Engineer: The target is an inhibitor I9 domain-containing protein from Sordariomycetes: MPTYIVTCKDDASPEQVESAKQHAKDQGGKITHEYSLIKGFAVEYPSDAVQTLESHEHVKAVEADQEVRTQ

The starting antibody Fv is: VH: QVQLQQSGPRLVRPSQTLSLTCAISGDSVKRLLTVWSWIRQSPSRGLEWLGRTLYVKQWSNDYAVSVKSRITVNPDTSRNQFTLQLNSVTPEDTALYYCARILLDEDALPTGFDYWGQGTLVTVSS VL: QSALTQPASVSGSPGQSITISCTGTSSDVQISDYVSWYQQHPDKAPKVLLYEVSKRASGVSSRFSGSKSGNTASLTISGLQAEDQADYHCSSLGSNNEIVFGGGTKLTVL

The two are predicted to dock like this:
Amino acid sequence: MPTYIVTCKDDASPEQVESAKQHAKDQGGKITHEYSLIKGFAVEYPSDAVQTLESHEHVKAVEADQEVRTQ
Amino acid sequence: QVQLQQSGPRLVRPSQTLSLTCAISGDSVKRLLTVWSWIRQSPSRGLEWLGRTLYVKQWSNDYAVSVKSRITVNPDTSRNQFTLQLNSVTPEDTALYYCARILLDEDALPTGFDYWGQGTLVTVSS
Amino acid sequence: QSALTQPASVSGSPGQSITISCTGTSSDVQISDYVSWYQQHPDKAPKVLLYEVSKRASGVSSRFSGSKSGNTASLTISGLQAEDQADYHCSSLGSNNEIVFGGGTKLTVL
Repeated sequence: MPTYIVTCKDDASPEQVESAKQHAKDQGGKITHEYSLIKGFAVEYPSDAVQTLESHEHVKAVEADQEVRTQ
Repeated sequence: QVQLQQSGPRLVRPSQTLSLTCAISGDSVKRLLTVWSWIRQSPSRGLEWLGRTLYVKQWSNDYAVSVKSRITVNPDTSRNQFTLQLNSVTPEDTALYYCARILLDEDALPTGFDYWGQGTLVTVSS
Repeated sequence: QSALTQPASVSGSPGQSITISCTGTSSDVQISDYVSWYQQHPDKAPKVLLYEVSKRASGVSSRFSGSKSGNTASLTISGLQAEDQADYHCSSLGSNNEIVFGGGTKLTVL
């Protein structure tokens, strides 16, 4: 499963960020990193299910970690 | 090799908007897991973090509660820079303003502010 | 009122070791594991010395070391040199992921 970097909306509470993480885990994702300075996390997630992350109420953006790291 | 070069006015009148620019060389404002911040320093309050921006497919902003109603940080990818706008200034906003960078390392832990701009002293006075 | 308390000043002689403390100011302001320390000479921007409590930034002398115990982080400078005379600031990650700074410590090398 590819790794994705997920950011939550700017107004998301800590509880809402946790809701997004739990949703990702419920869909079979594996949290690989929890960021302390930004509202977000990294998750190994099925590439054909990424829309379920992108559509989450508290998620702002989802980016594949591999594409950015190779720059 | 990374350099943050600040520009902007040194005198701003009360009730006006303070605007400063931080131009980046040797790095990209869109670099993943990189946080671009504004910090100010005054004798009465010391160092004070004001806000930050970062890019992950979209821009995300966070602002200190003390200035949240008046502050905007605007990235500009075409010029590889980011700006501070602080509205409705008072003499209490007189300070030395810095831009600075934090990287999140491979373990997603912040590195501290590893590069700083040269500083811009802004005086808010009639 | 700073969220982190530092002594206003400390002094030492060349060759000595000194320690600067940084303490959270209440039960609601706890020092995190993301403590950073900055050195600032007059008319210069701060320069990061340590991050994540004890990790030295690139190019920083091993004379600078850091630790944390309870709600207090400490910066220790061994083998004091005249060039160490500067202001020193601590920072930590505060509530709502805001960065908070201590009030700063002026180090005088006598």

Analyst: Every structure and binding effect here is computed, and none is measured.

Engineer: Numbering each chain sequentially, the first step is heavy-chain K57G+E106F. What do those residues touch?

Analyst: Lys57 forms a salt bridge with target Glu54 and hydrogen bonds with Val62 and Glu63, while the Glu106 backbone bonds to target His33. The pair comes out behind the start in the prediction. The variant has no reliable placement, so contacts cannot explain why.

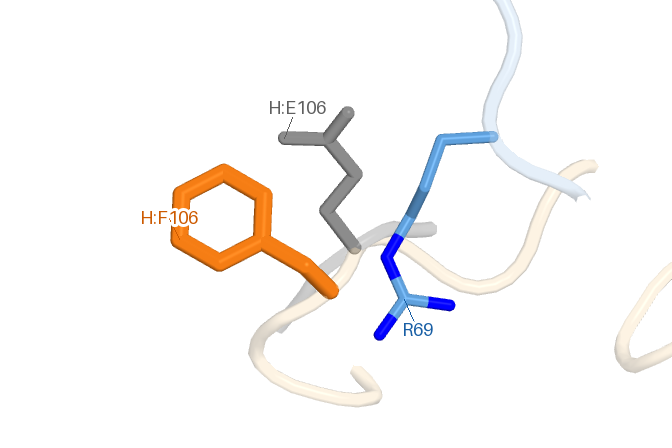
Heavy-chain E106F is shown near target Arg69, with the old side chain gray, the new one orange and the target blue. The close-ups each come from a single predicted structure, whose polar contacts are dashed; some don't hold up in repeat predictions, and the text doesn't count them.

Engineer: What about heavy-chain W59D+A108Y?

Analyst: The Trp59 backbone bonds to target Lys60, and Ala108 rests against target His33 and Tyr35. These substitutions are expected to hurt badly. The new arrangement is uncertain, though tyrosine may be too bulky for alanine's space.

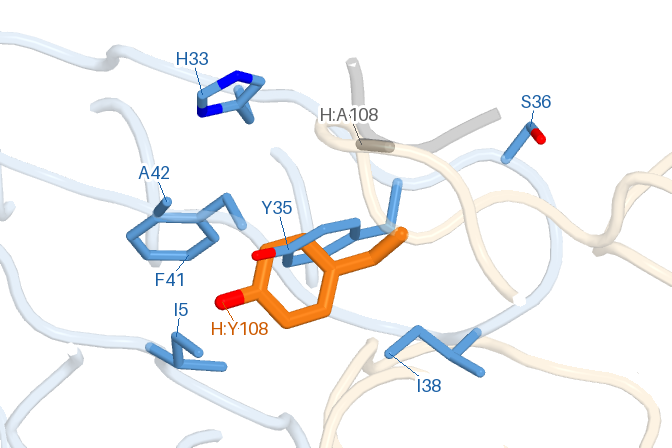
Heavy-chain A108Y is overlaid on the earlier design's pose, near target His33, Tyr35 and Ser36.

Engineer: And heavy-chain L54H+V56W, in CDR-H2?

Analyst: Leu54 touches target Ile38, and Val56 lies against the target strand bearing Ile5 and Thr7. The prediction puts this far behind the start, with no dependable binding geometry. Tryptophan may crowd the strand, or polar histidine may suit Ile38 poorly.

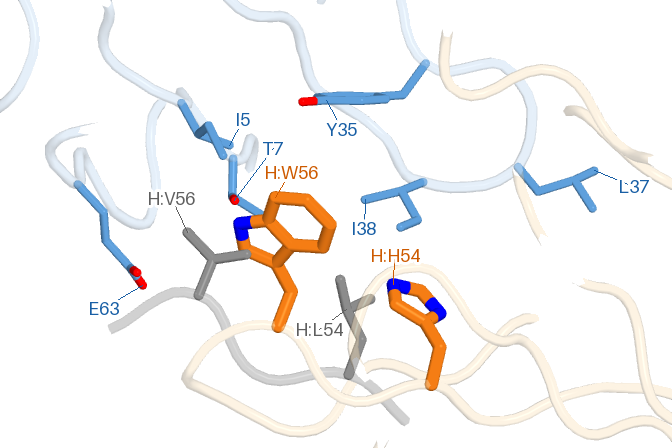
Heavy-chain L54H+V56W is shown with target Ile5, Thr7 and Ile38.

Engineer: How does heavy-chain Y55H+E106R fare?

Analyst: Tyr55 has no consistent target contact, and Glu106 has its backbone bond to target His33. This comes out far ahead in the prediction and becomes the running best. His55 grazes target Glu63, and Arg106 forms a salt bridge with target Asp65. Replacing an acid near Asp65 plausibly helps, but either substitution could contribute.

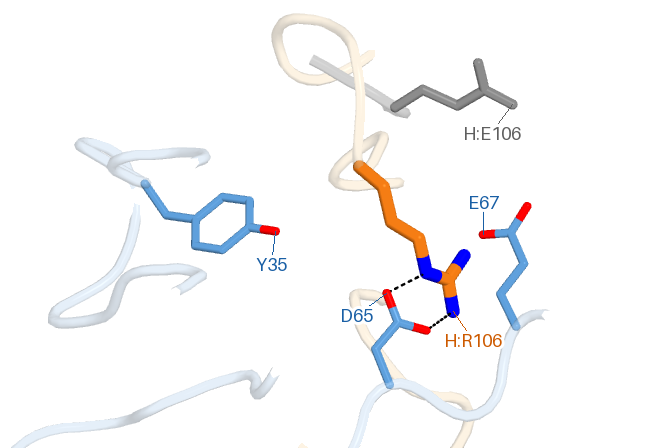
Heavy-chain E106R appears beside target Tyr35, Asp65 and Glu67.

Engineer: From there, what does heavy-chain V56F+Q58H+S60G do?

Analyst: Val56 covers target Ile5 and Thr7. Gln58 touches target Lys60 and Ala61, bonding to the Lys60 backbone, and Ser60 brushes target Thr7, Asp10 and Lys60. The set is expected to hurt greatly. No trustworthy pose emerges, but a large ring at 56 may again be hard to accommodate.

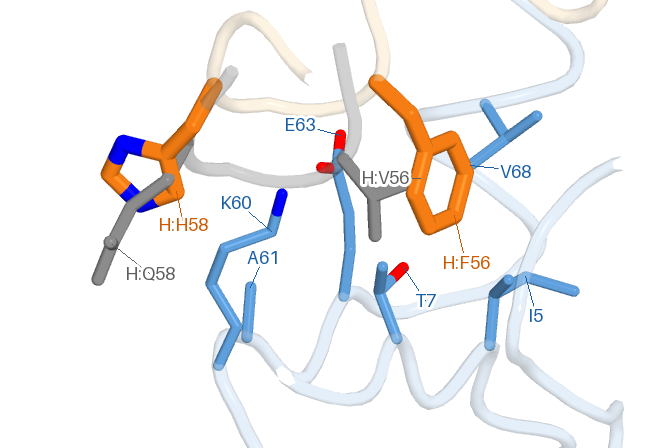
Heavy-chain V56F+Q58H is drawn with target Ile5, Thr7, Lys60 and Ala61.

Engineer: Next is heavy-chain R106Y + light-chain N97R.

Analyst: Arg106 pairs with target Asp65, while Asn97 touches target Leu37 and bonds to the Ser36 backbone. The step is expected to help, and both substitutions carry forward. Tyr106 lies against target His33, and Arg97 stretches along target Leu37, Ile38 and Lys39. The added packing may outweigh losing the salt bridge and placing a positive charge near Lys39.

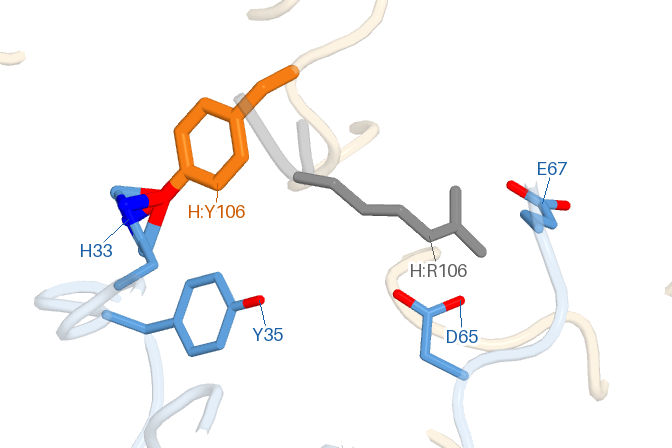
Heavy-chain R106Y is shown among target His33, Tyr35, Asp65 and Glu67.

Engineer: What happens with heavy-chain I102R+L104G+D107S, in CDR-H3?

Analyst: Ile102 meets target Leu37, Leu104 nestles against target Tyr35, Leu37 and Ile38, and Asp107 has no regular target partner. The variant falls far behind in the prediction and cannot be placed reliably. Adding charge and removing a leucine side chain probably spoils the fit to this hydrophobic patch.

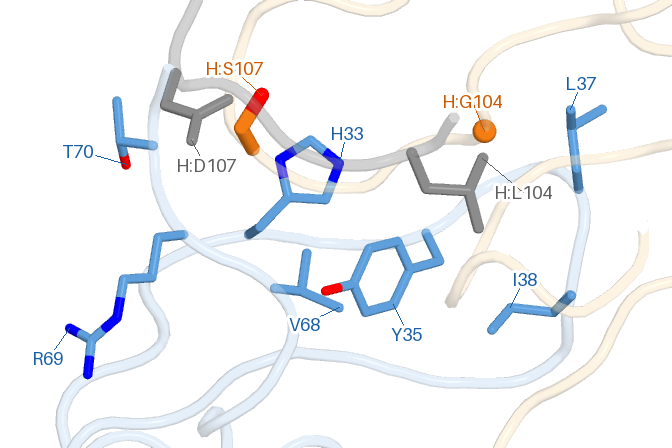
Heavy-chain L104G+D107S appears with target Tyr35, Leu37 and Ile38.

Engineer: And heavy-chain L54W+L109G + light-chain Y34W?

Analyst: Of these, only Leu54 consistently touches the target, at Ile38. The combination comes out ahead in the prediction, so all three join the running best. Trp54 keeps that contact and adds a hydrogen bond to target Thr7, and heavy-chain Val56 now reaches target Val62. Tryptophan offers both a hydrophobic face and a hydrogen-bond donor, which may explain the gain. Gly109 and Trp34 make no lasting target contact, but could act indirectly.

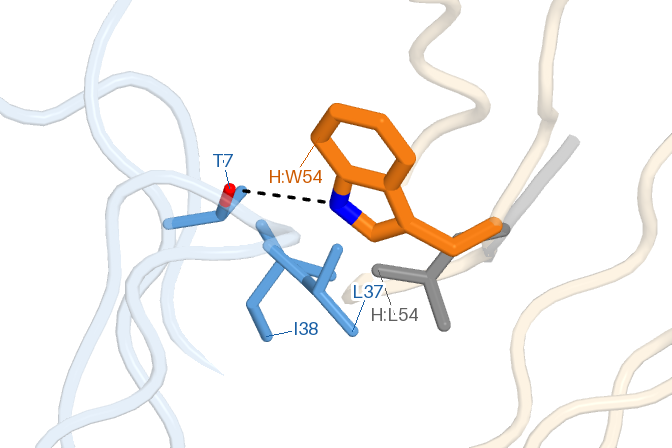
Heavy-chain L54W is shown beside target Thr7, Leu37 and Ile38.

Engineer: How about heavy-chain V56I + light-chain Q30T?

Analyst: Val56 sits among target Ile5, Thr7, Ala61 and Val62, while Gln30 has no stable target contact. This is expected to hurt. Ile56 retains only Ile5, and heavy-chain Trp54 loses its bond to target Thr7. Even an extra methylene may disturb the fit, although its effect is not isolated.

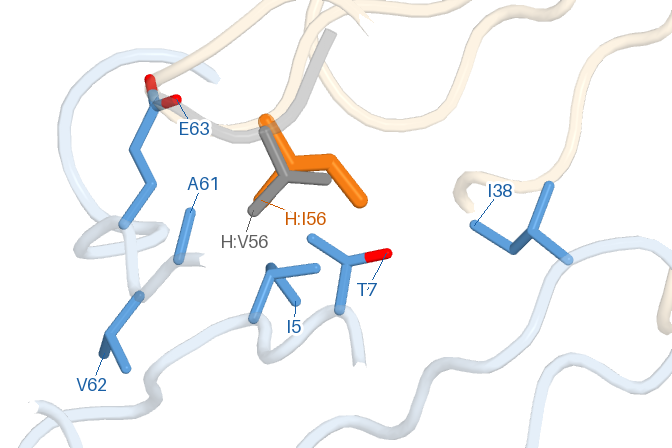
Heavy-chain V56I is drawn with target Ile5, Thr7, Ala61 and Val62.

Engineer: What does heavy-chain L33V+W54V change?

Analyst: Leu33 contacts target Ile5, Tyr35 and Arg69, and Trp54 spans target Thr7 and Ile38. The prediction places the pair behind the running best. Val33 loses Arg69, while Val54 lacks the Thr7 bond and only skims Ile38. Valine may simply have too little reach.

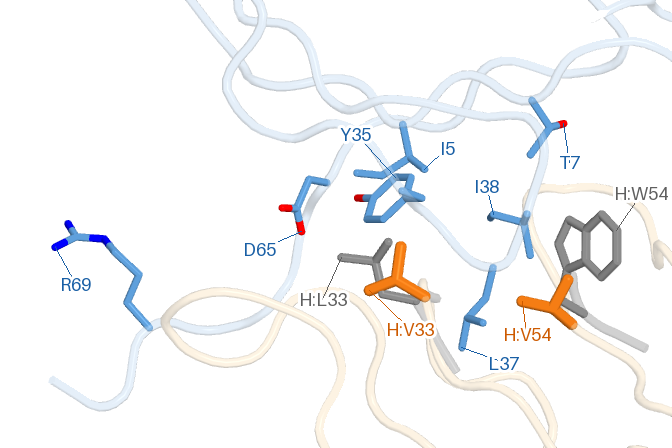
Heavy-chain L33V+W54V appears with target Ile5, Thr7, Tyr35, Ile38 and Arg69.

Engineer: And heavy-chain S60E+I102V?

Analyst: Ser60 hydrogen-bonds to target Lys60, and Ile102 leans on target Leu37. Together the substitutions are expected to hurt. Glu60 gains a salt bridge with target Lys60 but approaches target Asp10, while Val102 still touches Leu37. Repulsion from Asp10 may offset the bridge, and heavy-chain Trp54 and Val56 also lose strand contacts.

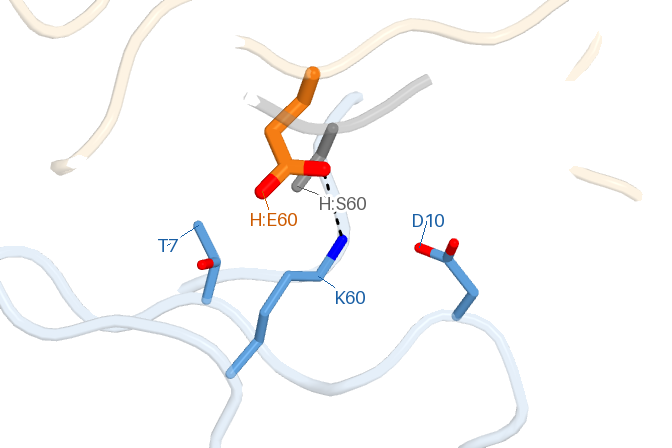
Heavy-chain S60E is shown near target Thr7, Asp10 and Lys60.

Engineer: Where does heavy-chain L32I+K57G + light-chain Q30T land?

Analyst: Leu32 touches target Ile5, Glu63 and Asp65, the Lys57 backbone bonds to Glu63, and Gln30 still lacks a steady target partner. It lands behind in the prediction. Gly57 preserves the backbone bond, but Ile32 loses Asp65, and heavy-chain Trp54 and Val56 shed contacts. Altered branching or a more flexible loop could be responsible.

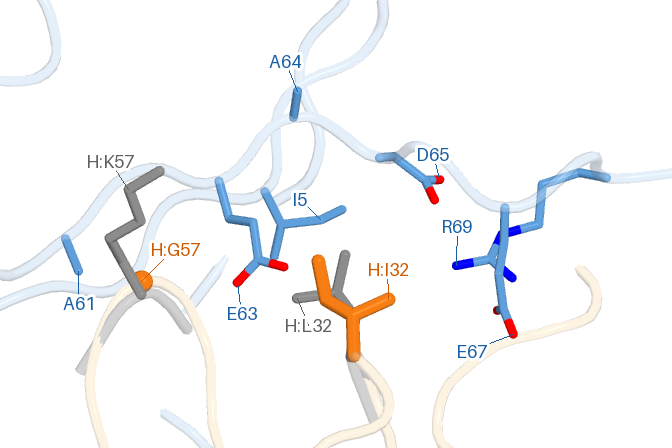
Heavy-chain L32I+K57G is drawn beside target Ile5, Glu63 and Asp65.

Engineer: Next is heavy-chain L32E+S60Y+L104I.

Analyst: Leu32 lies by target Ile5, Glu63 and Asp65, Ser60 bonds to target Lys60, and Leu104 covers target Tyr35 and Ile38. This step is expected to hurt considerably. Ile104 keeps those partners, and Tyr60 rests on target Thr7 and Lys60 without the hydrogen bond. Glu32 leaves Ile5 for target Val68 and Gln71 and sits near Glu63, suggesting a cost from repulsion and lost hydrophobic contact.

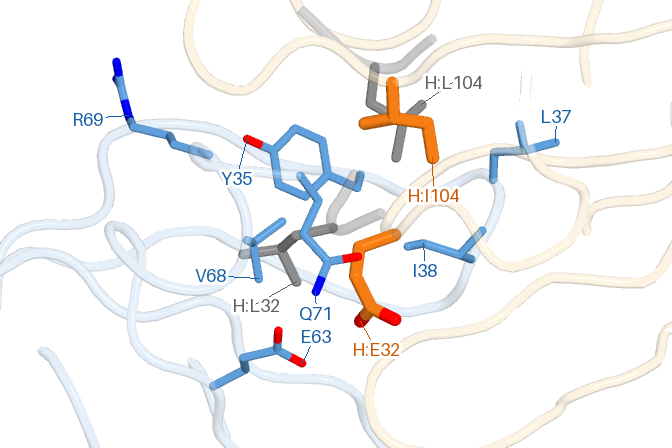
Heavy-chain L32E+L104I appears with target Tyr35, Ile38, Glu63 and Val68.

Engineer: What about heavy-chain L32D+L33I+V56S?

Analyst: All three existing residues converge on target Ile5, with Leu32 also beside target Glu63. The variant comes out far behind in the prediction. The pose shifts and none of the replacements touches Ile5. Asp32 sits near the like-charged Glu63, Ile33 moves to target Val68, and Ser56 bonds to target Thr7. That bond probably cannot compensate for dismantling the hydrophobic cluster.

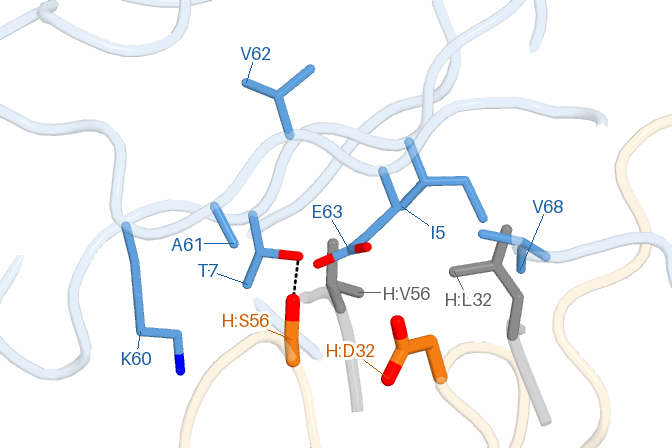
Heavy-chain L32D+V56S is shown with target Ile5, Thr7, Glu63 and Val68.

Engineer: How does heavy-chain R52K+V56I compare?

Analyst: Arg52 touches target Leu37 and bonds to its backbone, while Val56 meets target Ile5, Thr7, Ala61 and Val62. The prediction has this behind the running best. Lys52 keeps the bond but loses the packing. Ile56 again touches only Ile5, and the bond from heavy-chain Trp54 to Thr7 disappears. That repetition suggests isoleucine fits poorly here.

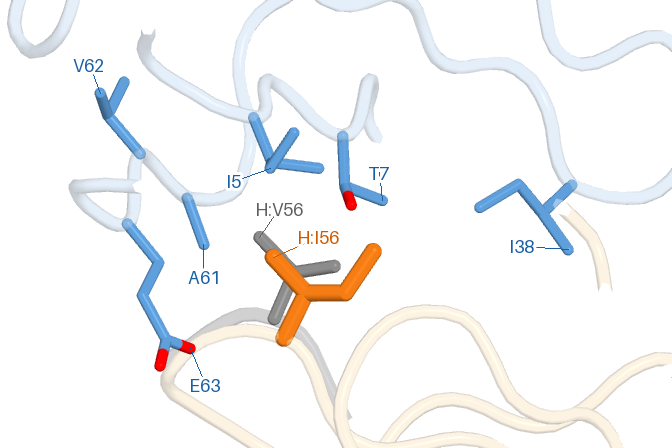
Heavy-chain V56I appears among target Ile5, Thr7, Ala61 and Val62.

Engineer: And heavy-chain W54L+H55V?

Analyst: Trp54 engages target Thr7 and Ile38, while His55 lightly brushes target Glu63. The pair is expected to hurt severely. Leu54 keeps only Ile38, Val55 has no persistent target contact, and heavy-chain Leu32 and Leu33 lose contacts too. Earlier running bests tolerate Leu54, so His55 may matter more than its faint contact suggests, perhaps by shaping the loop.

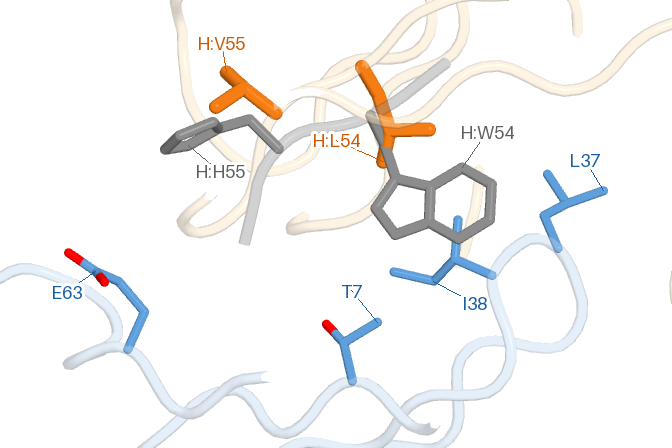
Heavy-chain W54L+H55V is drawn with target Thr7, Leu37, Ile38 and Glu63.

Engineer: Which design is best overall?

Analyst: The running best from step eight, carrying heavy-chain L54W+Y55H+E106Y+L109G and light-chain Y34W+N97R. It comes out far ahead of the start in the prediction, with a confidently modelled interface. Its sequence is: VH: QVQLQQSGPRLVRPSQTLSLTCAISGDSVKRLLTVWSWIRQSPSRGLEWLGRTWHVKQWSNDYAVSVKSRITVNPDTSRNQFTLQLNSVTPEDTALYYCARILLDYDAGPTGFDYWGQGTLVTVSS VL: QSALTQPASVSGSPGQSITISCTGTSSDVQISDWVSWYQQHPDKAPKVLLYEVSKRASGVSSRFSGSKSGNTASLTISGLQAEDQADYHCSSLGSNREIVFGGGTKLTVL

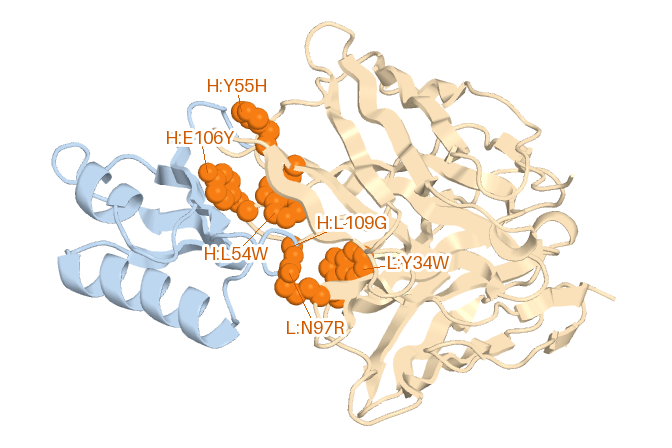
The whole final complex shows the target in pale blue, the binder in pale orange and side chains that differ from the start as orange spheres.

Engineer: So what does this target want from a binder?

Analyst: The predictions favor hydrophobic cover over two neighboring areas. Around target Ile5, they prefer leucines at heavy-chain 32 and 33 and a compact valine at 56. Target Tyr35, Leu37 and Ile38 take aliphatic side chains from heavy-chain Ile102 and Leu104 and light-chain Leu93 and Ile99. Heavy-chain Trp54 links the areas, touching target Ile38 and bonding to Thr7.

Around these, they favor hydrogen bonds. Heavy-chain Arg52 and light-chain Arg97 reach the target backbone around Leu37, and the small heavy-chain Ser60 bonds to target Lys60. In the final model, heavy-chain Tyr106 lies against target His33 and Arg69 and bonds to Asp65. Histidine also looks worth keeping at heavy-chain 55.

On the heavy chain, the predictions discourage acids at 32, larger or polar residues at 56, valine at 54 or 55, bulk at 108, charge at 102 and glycine at 104. Because every step combines substitutions, each single-position preference remains an inference.